# Edits to a 65-residue minibinder for a DUF2742 domain-containing protein

## Target and starting design

The target is a DUF2742 domain-containing protein from Nocardioides bruguierae; the sequence used here may be one domain of it.

Target sequence: MTNRTETERHSSLPAGGPGTPDEDDEVVVGPLRLRALRHAGPFWDGEGHLSDDVDVLRAWLGASRGLIEDALAWARAYQDLADDPGPAWRRRHWDQQQVLLRRLADEVSPGIEVEPALDEPPATPW

Starting binder sequence: PPPPMAYILYDPRRNAWVAFSMEDLRRVLRDDLGIDVEVAEIEAWAARNGYGLEPQPYVRRARRQ

Here is the predicted structure of the unmutated complex.
């Protein structure tokens, strides 16, 4: 069984071996942002898009599955629109984004900065 | 070689599209917005028409796995 044998295999070859050269690399670089986009998921940092995989995002962010799923659903609600949603829908969707940002700031691992929630949409989103 | 780039286009009503090359962005403009602009002119066109264009370095996350 266990490659058992591998022992020698097994236990004779430490998994890590030399060359864990990127121990200090950060997974999230710069502020975590939520973006409502037509052609990509919502989780971004200073180096671009993170992932749409819930398990990967849980590991990277330390946030609960429920929060991650809510953020993904928030983004999908925008992506599923056929046309311009109108200002009332856009404001409600933006308000939901701010709630998600506050939840993220409470849940993410220490050292991850989340873009701050705001009271009013900025004049430009960029 | 230059790093891969994503491009986020915002219209004046805060809709947003993402493309992963300027040629893809030209196709997004044409296909989704009905706007025919050459790649070299997209930045100037966006500024003139109240669109935002946000280029973003795009790093594959392989190193983080």

All structures and outcomes below come from computational prediction, not from measurement, and real binding may differ.

The starting minibinder places three strands, one helix and a C-terminal tail against a site built largely from target loops. On its first strand, binder A6 rests on target W44, binder I8 covers target R35 and L37, and binder Y10 hydrogen-bonds to target R35 while lying on target P125 and W126. On the second strand, binder N15 hydrogen-bonds to target Y78, and binder A16 and V18 run beside target residues R38 to A40. The third strand brings binder E54 and Q56 to target R35. In the tail, binder V59 pairs through its backbone with target E47, and binder R61 forms salt bridges with target D45 and E47.

Each mutant is compared with the template, meaning the best design so far. A mutant that is predicted to improve on the template replaces it.

## D32P/G52L

Binder D32 lies near the end of the helix and hydrogen-bonds to target H39. Binder G52, on the third strand, only just reaches target W126. This mutant puts proline at 32 and leucine at 52.

With the template as the baseline, D32P/G52L is predicted to lower affinity for the target, and the starting design remains the template. The model finds no reliable placement for the mutant, so its new contacts cannot be read. A likely contributor is proline at 32, whose side chain cannot hydrogen-bond to H39, but the pair does not show how much G52L matters.

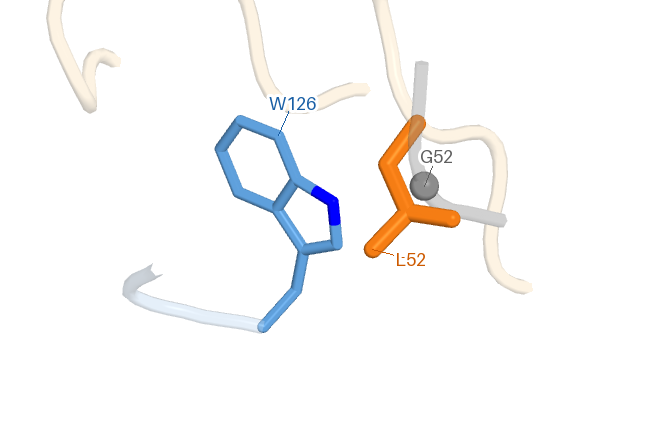
Close-up of G52L, with the old side chain in gray, the new one in orange and target W126 in blue. The close-ups each come from a single predicted structure, whose polar contacts are dashed; a bond that most other predictions lack is treated as absent in the text.

## Q56D

Binder Q56, on the third strand, hydrogen-bonds to target R35 and to the backbone of target D45, and also packs against target W44. The edit replaces it with aspartate, which is shorter and negatively charged.

Relative to the template, Q56D is predicted to disfavor complex formation with the target, so glutamine stays. Again the predicted placement is too uncertain to give contacts. The new negative charge would sit near acidic D45, which may be part of the problem.

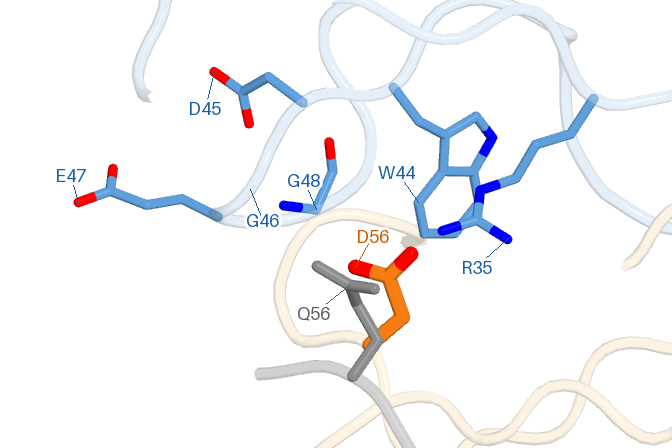
Close-up of Q56D laid onto the earlier design's pose, with target R35, W44 and D45 among the residues drawn.

## V18A/G52M

Binder V18, on the second strand, packs against target L37, H39, A40 and W44. Binder G52 still has only marginal contact with target W126. The mutant trims 18 to alanine and extends 52 to methionine.

V18A/G52M is predicted to leave the hold of the binder on the target much tighter than in the template, and it becomes the new template. Binder A18 now pairs through its backbone with target R38, while binder M52 packs on target W126. Elsewhere, binder I8 reaches W44, N15 hydrogen-bonds to R90 and F20 packs on A40, although binder Y58 loses its packing on H49. Methionine probably helps by offering W126 a hydrophobic surface that glycine lacks, but the gain belongs to the pair and cannot be divided.

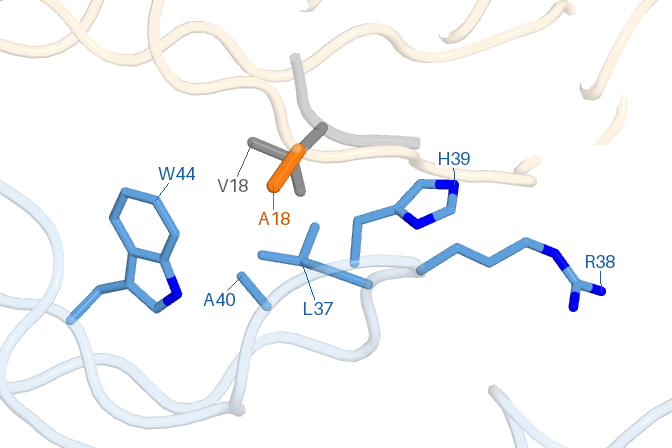
Close-up of V18A, with target L37, R38, H39, A40 and W44 drawn.

## I8F/Q65D

Binder I8, on the first strand, packs on target R35, L37 and W44. Binder Q65, the last residue, has no steady contact with the target. The mutant places phenylalanine at 8 and aspartate at 65.

Variant I8F/Q65D is predicted to behave as a severely compromised binder, and the template is kept. No dependable pose emerges, so the contacts offer no direct explanation. Because position 8 is at the interface and position 65 is not, the bulkier ring at 8 is the likelier source of trouble, though the two edits were not separated.

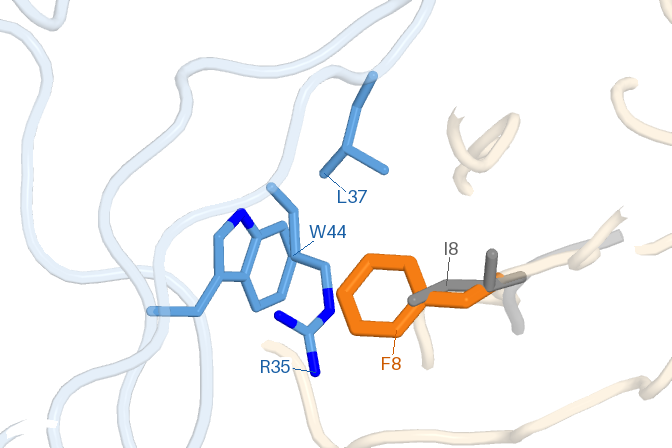
Close-up of I8F, with target R35, L37 and W44 drawn.

## D32S

Binder D32 again hydrogen-bonds to target H39 from the helix. Here it becomes serine, which is smaller and uncharged but still able to hydrogen-bond.

D32S, when placed in the template, is predicted to shift binding to the target unfavorably, so aspartate remains. Binder S32 keeps the hydrogen bond to H39, yet binder N15 loses its bond to target Y78 and binder R63 no longer packs on W60. The preserved bond shows that contact alone does not account for the drop; the lost negative charge beside histidine may contribute.

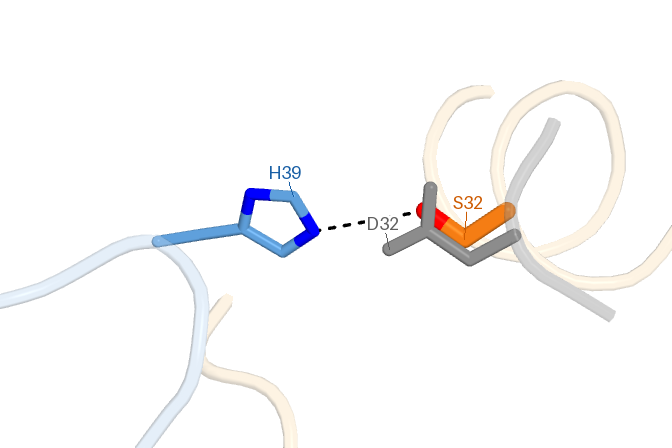
Close-up of D32S, with target H39 drawn.

## Y58N

Binder Y58, in the loop after the third strand, has only a faint contact with target E47. The edit exchanges its large aromatic side chain for the small, polar one of asparagine.

With the template as the baseline, Y58N is predicted to raise affinity for the target, and the mutant is carried forward. Binder N58 hydrogen-bonds to the backbone of target H49. In the same model, binder A18 packs on L37, Q56 hydrogen-bonds to R35 and R60 bonds to the backbone of V27, while R63 loses W60. As a single edit, this one can take the credit, and a polar group that bonds to the loop backbone is a plausible reason.

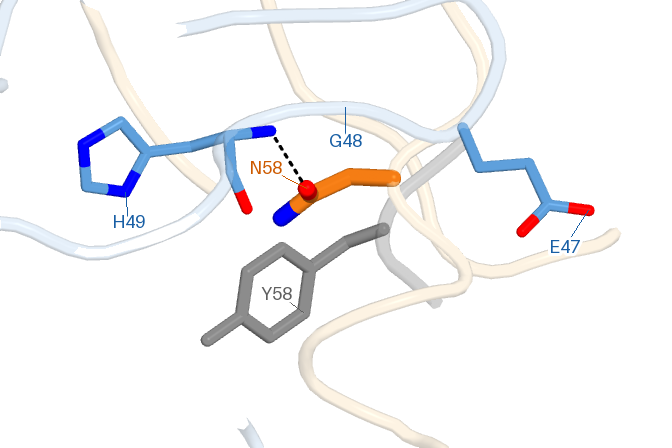
Close-up of Y58N, with target E47, G48 and H49 drawn.

## A62L

Binder A62 is in the C-terminal tail and has no lasting contact with the target. The edit gives it a larger hydrophobic side chain.

Relative to the template, A62L is predicted to leave complex formation with the target essentially unaffected, and alanine is retained. Binder L62 makes no steady contact either, which fits the flat result.

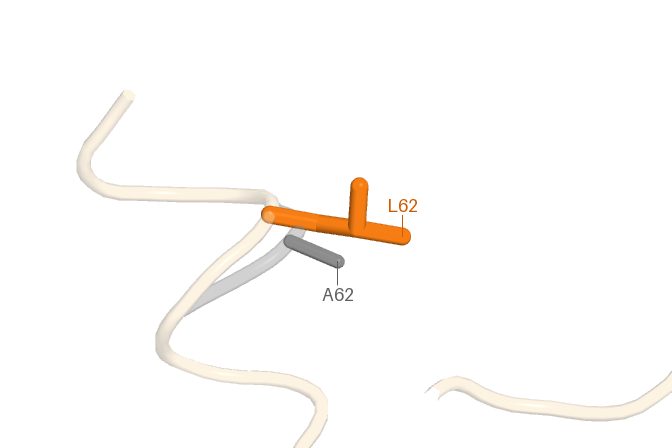
Close-up of A62L, where no target residue is close enough to be drawn.

## I8L

Binder I8 packs on target L37 and W44 in this template. Leucine keeps the size and hydrophobic character but changes the branching.

I8L is predicted to leave the hold of the binder on the target about as it was, so isoleucine stays. Binder L8 covers R35 as well as L37 and W44, whereas binder W17 loses its packing on H39. A similar hydrophobic side chain probably serves this spot about equally well.

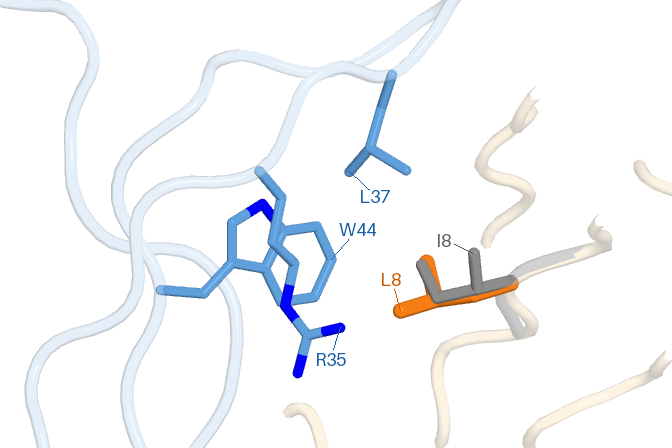
Close-up of I8L, with target R35, L37 and W44 drawn.

## R14D/F20A/V59G/Q65V

Binder R14, on the second strand, hydrogen-bonds to the backbone of target P122 and A123 and packs on P125. Binder F20, in the following loop, packs on A40 and W44. Binder V59 pairs through its backbone with E47 and also packs on it, while Q65 is free of the target. The four become aspartate, alanine, glycine and valine.

Variant R14D/F20A/V59G/Q65V is predicted to behave as a badly compromised binder, and the template stands. Its placement is not trustworthy enough to list contacts. Cutting back F20 would remove hydrophobic surface from A40 and W44, a reasonable suspect, but the combination hides each edit's share.

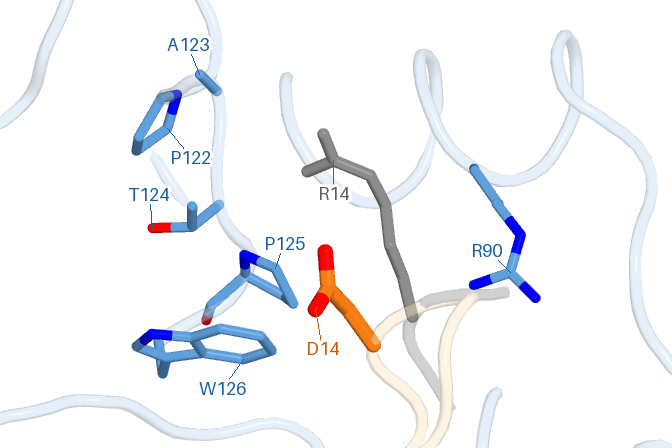
Close-up of R14D laid onto the earlier design's pose, with target R90 and P122 to W126 drawn.

## R14D/N15E/E54Y/Q65H

Binder R14 has the contacts just described. Its neighbor N15 hydrogen-bonds to target Y78, D84 and R90, and binder E54, on the third strand, forms a salt bridge with R35. Binder Q65 remains without a partner. The mutant carries aspartate, glutamate, tyrosine and histidine at these positions.

R14D/N15E/E54Y/Q65H, when placed in the template, is predicted to shift binding to the target strongly in the unfavorable direction, and it is set aside. The model again gives no firm pose. Tyrosine cannot replace the charge that E54 offers R35, which may hurt, but no single edit can be blamed.

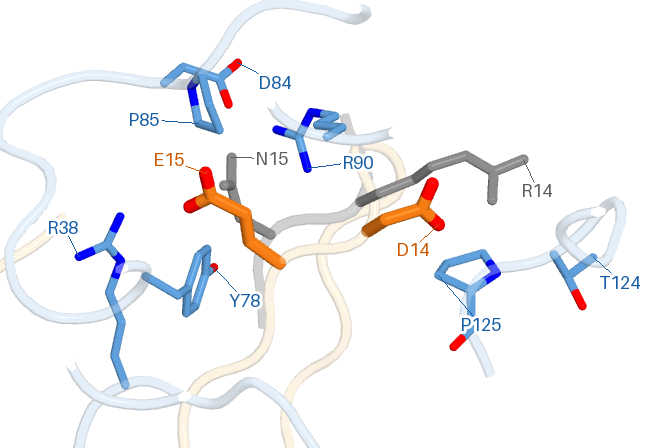
Close-up of R14D and N15E laid onto the earlier design's pose, with target Y78, D84, R90 and P125 among the residues drawn.

## V59R/R60H/R61Q/Q65H

This mutant rewrites the tail. Binder V59 pairs with and packs on target E47. Binder R60 forms salt bridges with E26 and D45, bonds to the backbone of D25 and V27, pairs with E47 and packs on E47 and L50. Binder R61 only skims D22, D25 and H49, and Q65 touches nothing steadily.

With the template as the baseline, V59R/R60H/R61Q/Q65H is predicted to keep affinity for the target near baseline, so the old tail stays. Binder R59 retains the backbone pairing and adds a salt bridge to E47. Binder H60 bonds to D45 and packs along D45 to L50 and on W60, while Q61 bonds to H49. Binder F20 gains H49 and A18 loses L37. New polar contacts may offset the lost arginine ones.

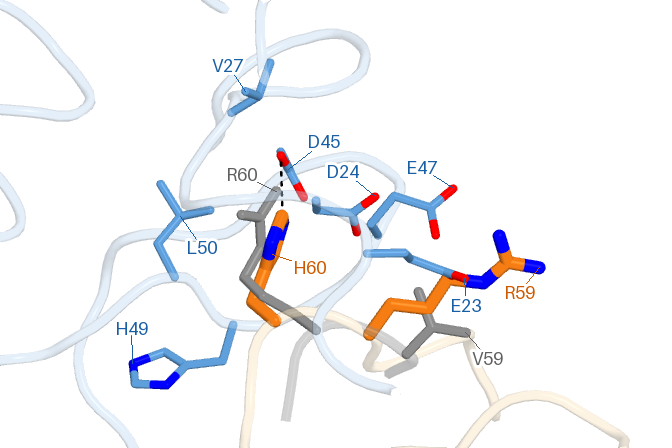
Close-up of V59R and R60H, with target D45, E47, H49 and L50 among the residues drawn.

## Q65R

Binder Q65, at the very end of the chain, has no steady target contact. The edit adds a positive charge there.

Relative to the template, Q65R is predicted to leave complex formation with the target about where it was, and glutamine is kept. Binder R65 finds no lasting partner, consistent with a position outside the interface.

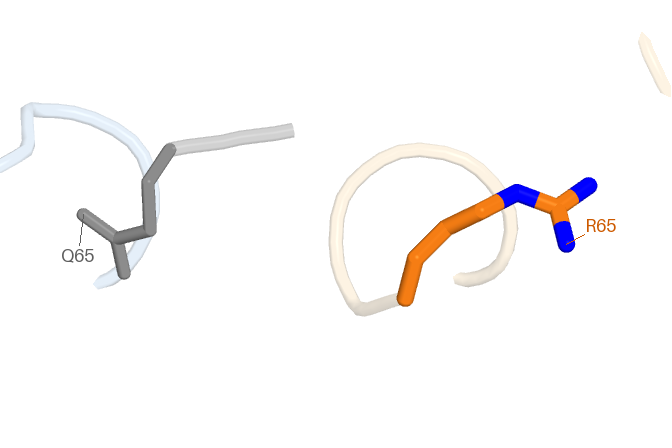
Close-up of Q65R with the old binder laid onto the new pose, where no target residue is close enough to be drawn.

## R14L/M52W

Binder R14 bonds to the backbone of target P122 and A123 and packs on P125; binder M52 packs on W126. The mutant makes 14 hydrophobic and 52 aromatic.

R14L/M52W is predicted to leave the hold of the binder on the target much as before, and the template does not change. Binder L14 gives up the backbone bonds but still packs on P125, and W52 still packs on W126. Binder N15 loses its bond to Y78. The retained hydrophobic contacts may explain the steady result.

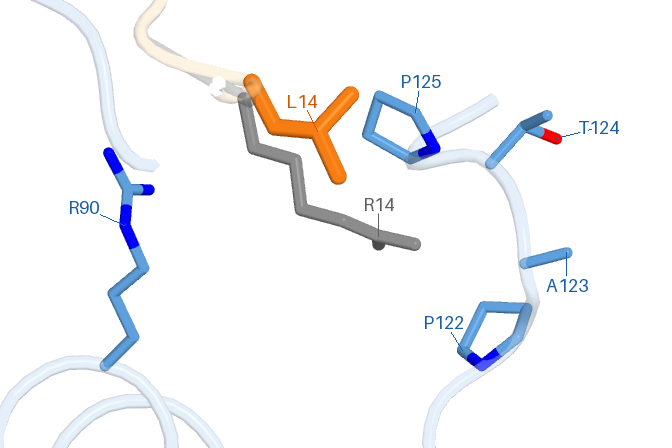
Close-up of R14L, with target R90 and P122 to P125 drawn.

## F20K/N58Y/V59A/R60P

Binder F20 packs on target A40 and W44, N58 bonds to the backbone of H49, V59 pairs with and packs on E47, and R60 has its charged and backbone contacts around D25 to V27 and D45 to L50. They become lysine, tyrosine, alanine and proline.

Variant F20K/N58Y/V59A/R60P is predicted to behave as a compromised binder, and the template is retained. Binder K20 and P60 have no steady contact, Y58 packs on H49, and A59 keeps only the backbone pairing with E47. Binder R61 gains a salt bridge with D45 and packing on L50. Charged lysine is a poor substitute for an aromatic ring against A40 and W44, a likely but unisolated cause.

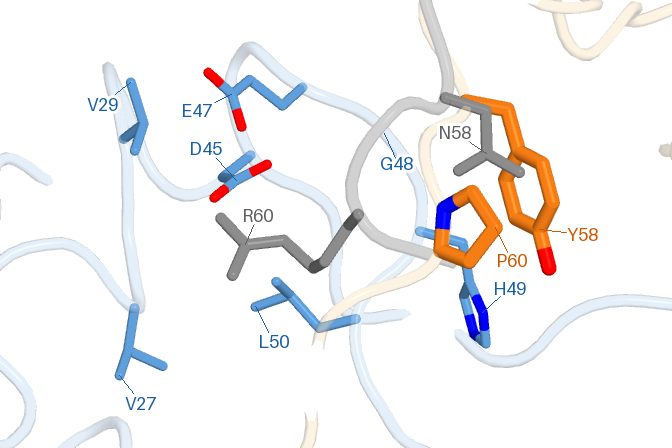
Close-up of N58Y and R60P, with target V27, D45, E47, H49 and L50 among the residues drawn.

## I8V/R14A/R60M/A62L

Binder I8 packs on target L37 and W44, R14 bonds to the backbone of P122 and A123 and packs on P125, R60 makes the tail contacts described above, and A62 is unengaged. The mutant has valine, alanine, methionine and leucine instead.

I8V/R14A/R60M/A62L, when placed in the template, is predicted to shift binding to the target favorably, and it becomes the new template. The pose moves. Binder V8 keeps L37, A14 keeps P125, and neither M60 nor L62 has a steady contact. Binder F20 now also packs on H49, R61 forms a salt bridge with D45, and R13 comes near like-charged R90. These contacts do not clearly explain the gain, which belongs to the group.

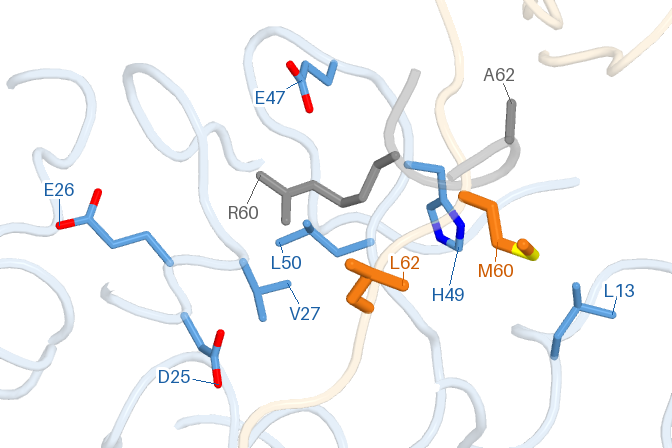
Close-up of R60M and A62L, with target D25, V27, E47, H49 and L50 among the residues drawn.

## A14R/M60D

Binder A14 packs on target P125, and binder M60 has no steady contact. The mutant restores arginine at 14 and puts aspartate at 60.

With the template as the baseline, A14R/M60D is predicted to hold affinity for the target roughly constant, and alanine and methionine stay. Binder R14 bonds to the backbone of P122 and T124 while still packing on P125; D60 remains unattached. Binder P57 pairs with the backbone of G48, and L62 packs on W60. The added bonds bring no evident benefit, and the contacts do not say why.

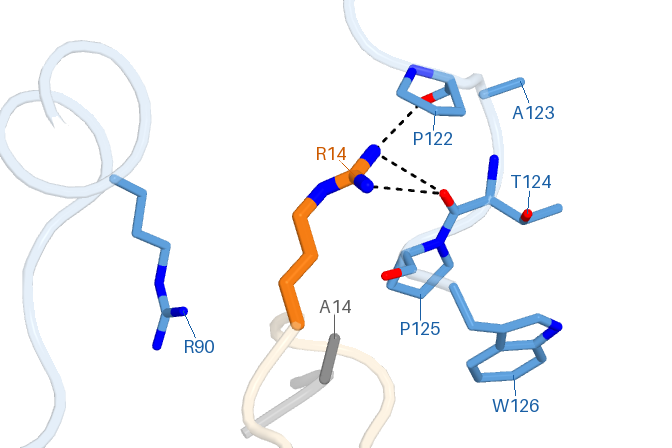
Close-up of A14R, with target R90 and P122 to W126 drawn.

## A14R/N58Y

Binder A14 packs on target P125, and binder N58 hydrogen-bonds to the backbone of H49. The mutant returns both positions to their starting residues, arginine and tyrosine.

Relative to the template, A14R/N58Y is predicted to disfavor complex formation with the target strongly, and the template survives. Binder R14 bonds to the backbone of A123 and keeps P125, but Y58 has only a slight contact with E47. Binder R13 also moves away from R90. The lost asparagine bond to the H49 backbone is the likelier cause, though the edits came together.

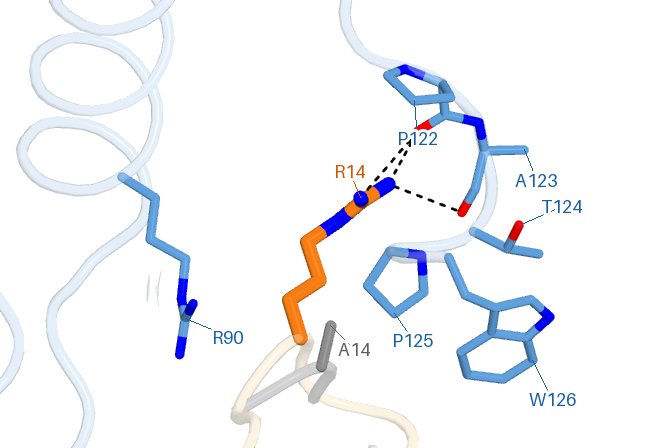
Close-up of A14R, with target R90, P122, A123, T124, P125 and W126 drawn.

## R64M

Binder R64, in the tail, hydrogen-bonds to the backbone of target D25. Methionine removes the charge and offers a hydrophobic chain.

R64M is predicted to leave the hold of the binder on the target close to unchanged, so arginine remains. Binder M64 packs on W60 instead of bonding to D25; one contact may simply compensate for the other.

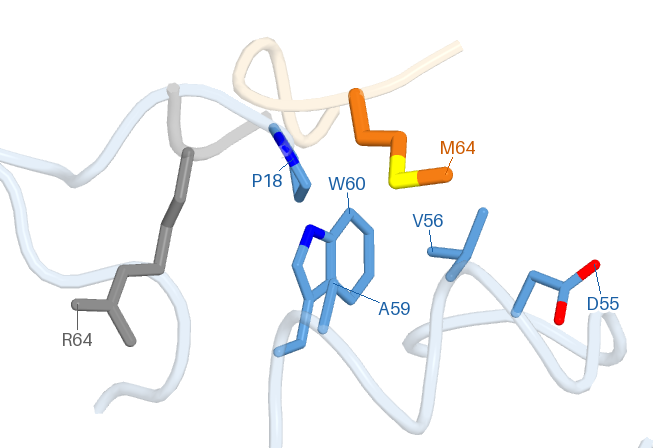
Close-up of R64M with the old binder laid onto the new pose, with target W60 among the residues drawn.

## F20L

Binder F20 packs on target A40, W44 and H49 from the loop after the second strand. Leucine is still hydrophobic but has no aromatic ring.

Variant F20L is predicted to behave as a severely compromised binder, and phenylalanine stays. The mutant's pose is too uncertain to show what replaces the old packing. Since the edit stands alone, the loss can be assigned to it, and the missing aromatic surface is the probable reason.

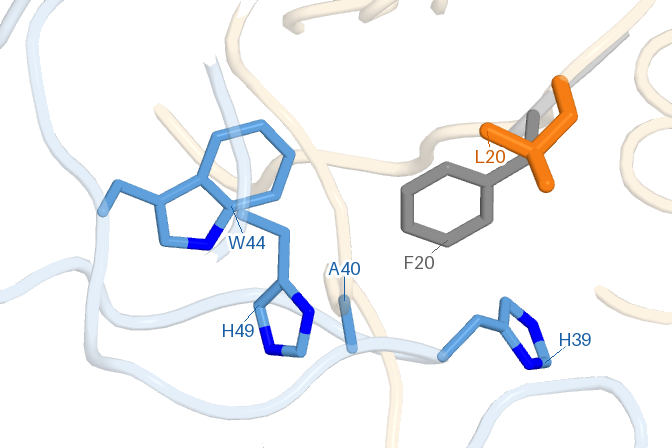
Close-up of F20L laid onto the earlier design's pose, with target H39, A40, W44 and H49 drawn.

## The best design

The best design is the I8V/R14A/R60M/A62L mutant, which also carries V18A, G52M and Y58N. It is predicted to bind far better than the starting design, with a confident modelled interface.

Final binder sequence: PPPPMAYVLYDPRANAWAAFSMEDLRRVLRDDLGIDVEVAEIEAWAARNGYMLEPQPNVMRLRRQ

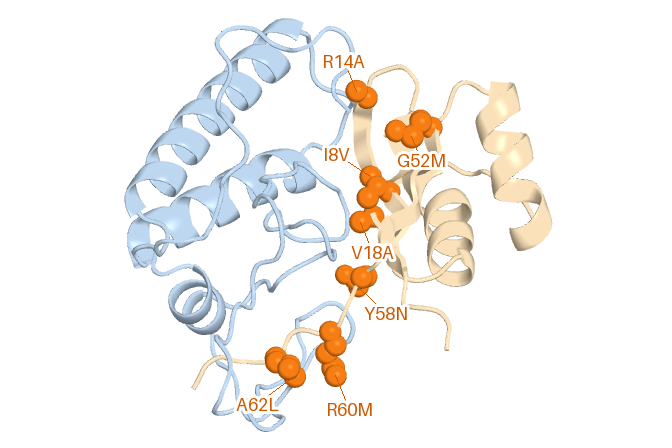
The whole final complex, with the target in pale blue, the binder in pale orange and the side chains that differ from the start as orange spheres.

## What this target wants from a binder

The predictions favor a hydrophobic center facing target L37, A40 and W44. Binder position 20 should stay phenylalanine: leucine alone is strongly disfavored, and the groups containing alanine or lysine there also fare worse. Position 8 accepts isoleucine or leucine about equally, and valine is found in the best design; phenylalanine is suspect, though it was only modelled alongside another edit. Small alanine at 18 and methionine at 52, which meets W126, arrive together in a large predicted gain, so neither can claim it alone. Tryptophan at 52 also appears tolerable.

Around this center, polar matching matters. Aspartate at 32 is favored near target H39, over serine and probably over proline. Glutamine at 56 suits R35 and W44 better than aspartate does. Glutamate at 54 supplies a charge opposite R35, though its replacement was only modelled within a failing group. Asparagine at 58 is favored for its bond to the H49 backbone, and both groups that restore tyrosine are predicted to do worse.

Position 14 is more forgiving: alanine, leucine and arginine all occur in well-predicted designs, while aspartate appears only in two strongly disfavored groups. In the tail, backbone pairing at 59 and a basic residue at 61 help engage E47 and D45, but the tail tolerates considerable change. Positions 62 and 65 matter little when changed alone. The predictions therefore advise against spending effort at the chain's end, and against giving up the aromatic ring at 20, the aspartate at 32, the glutamine at 56 or the asparagine at 58.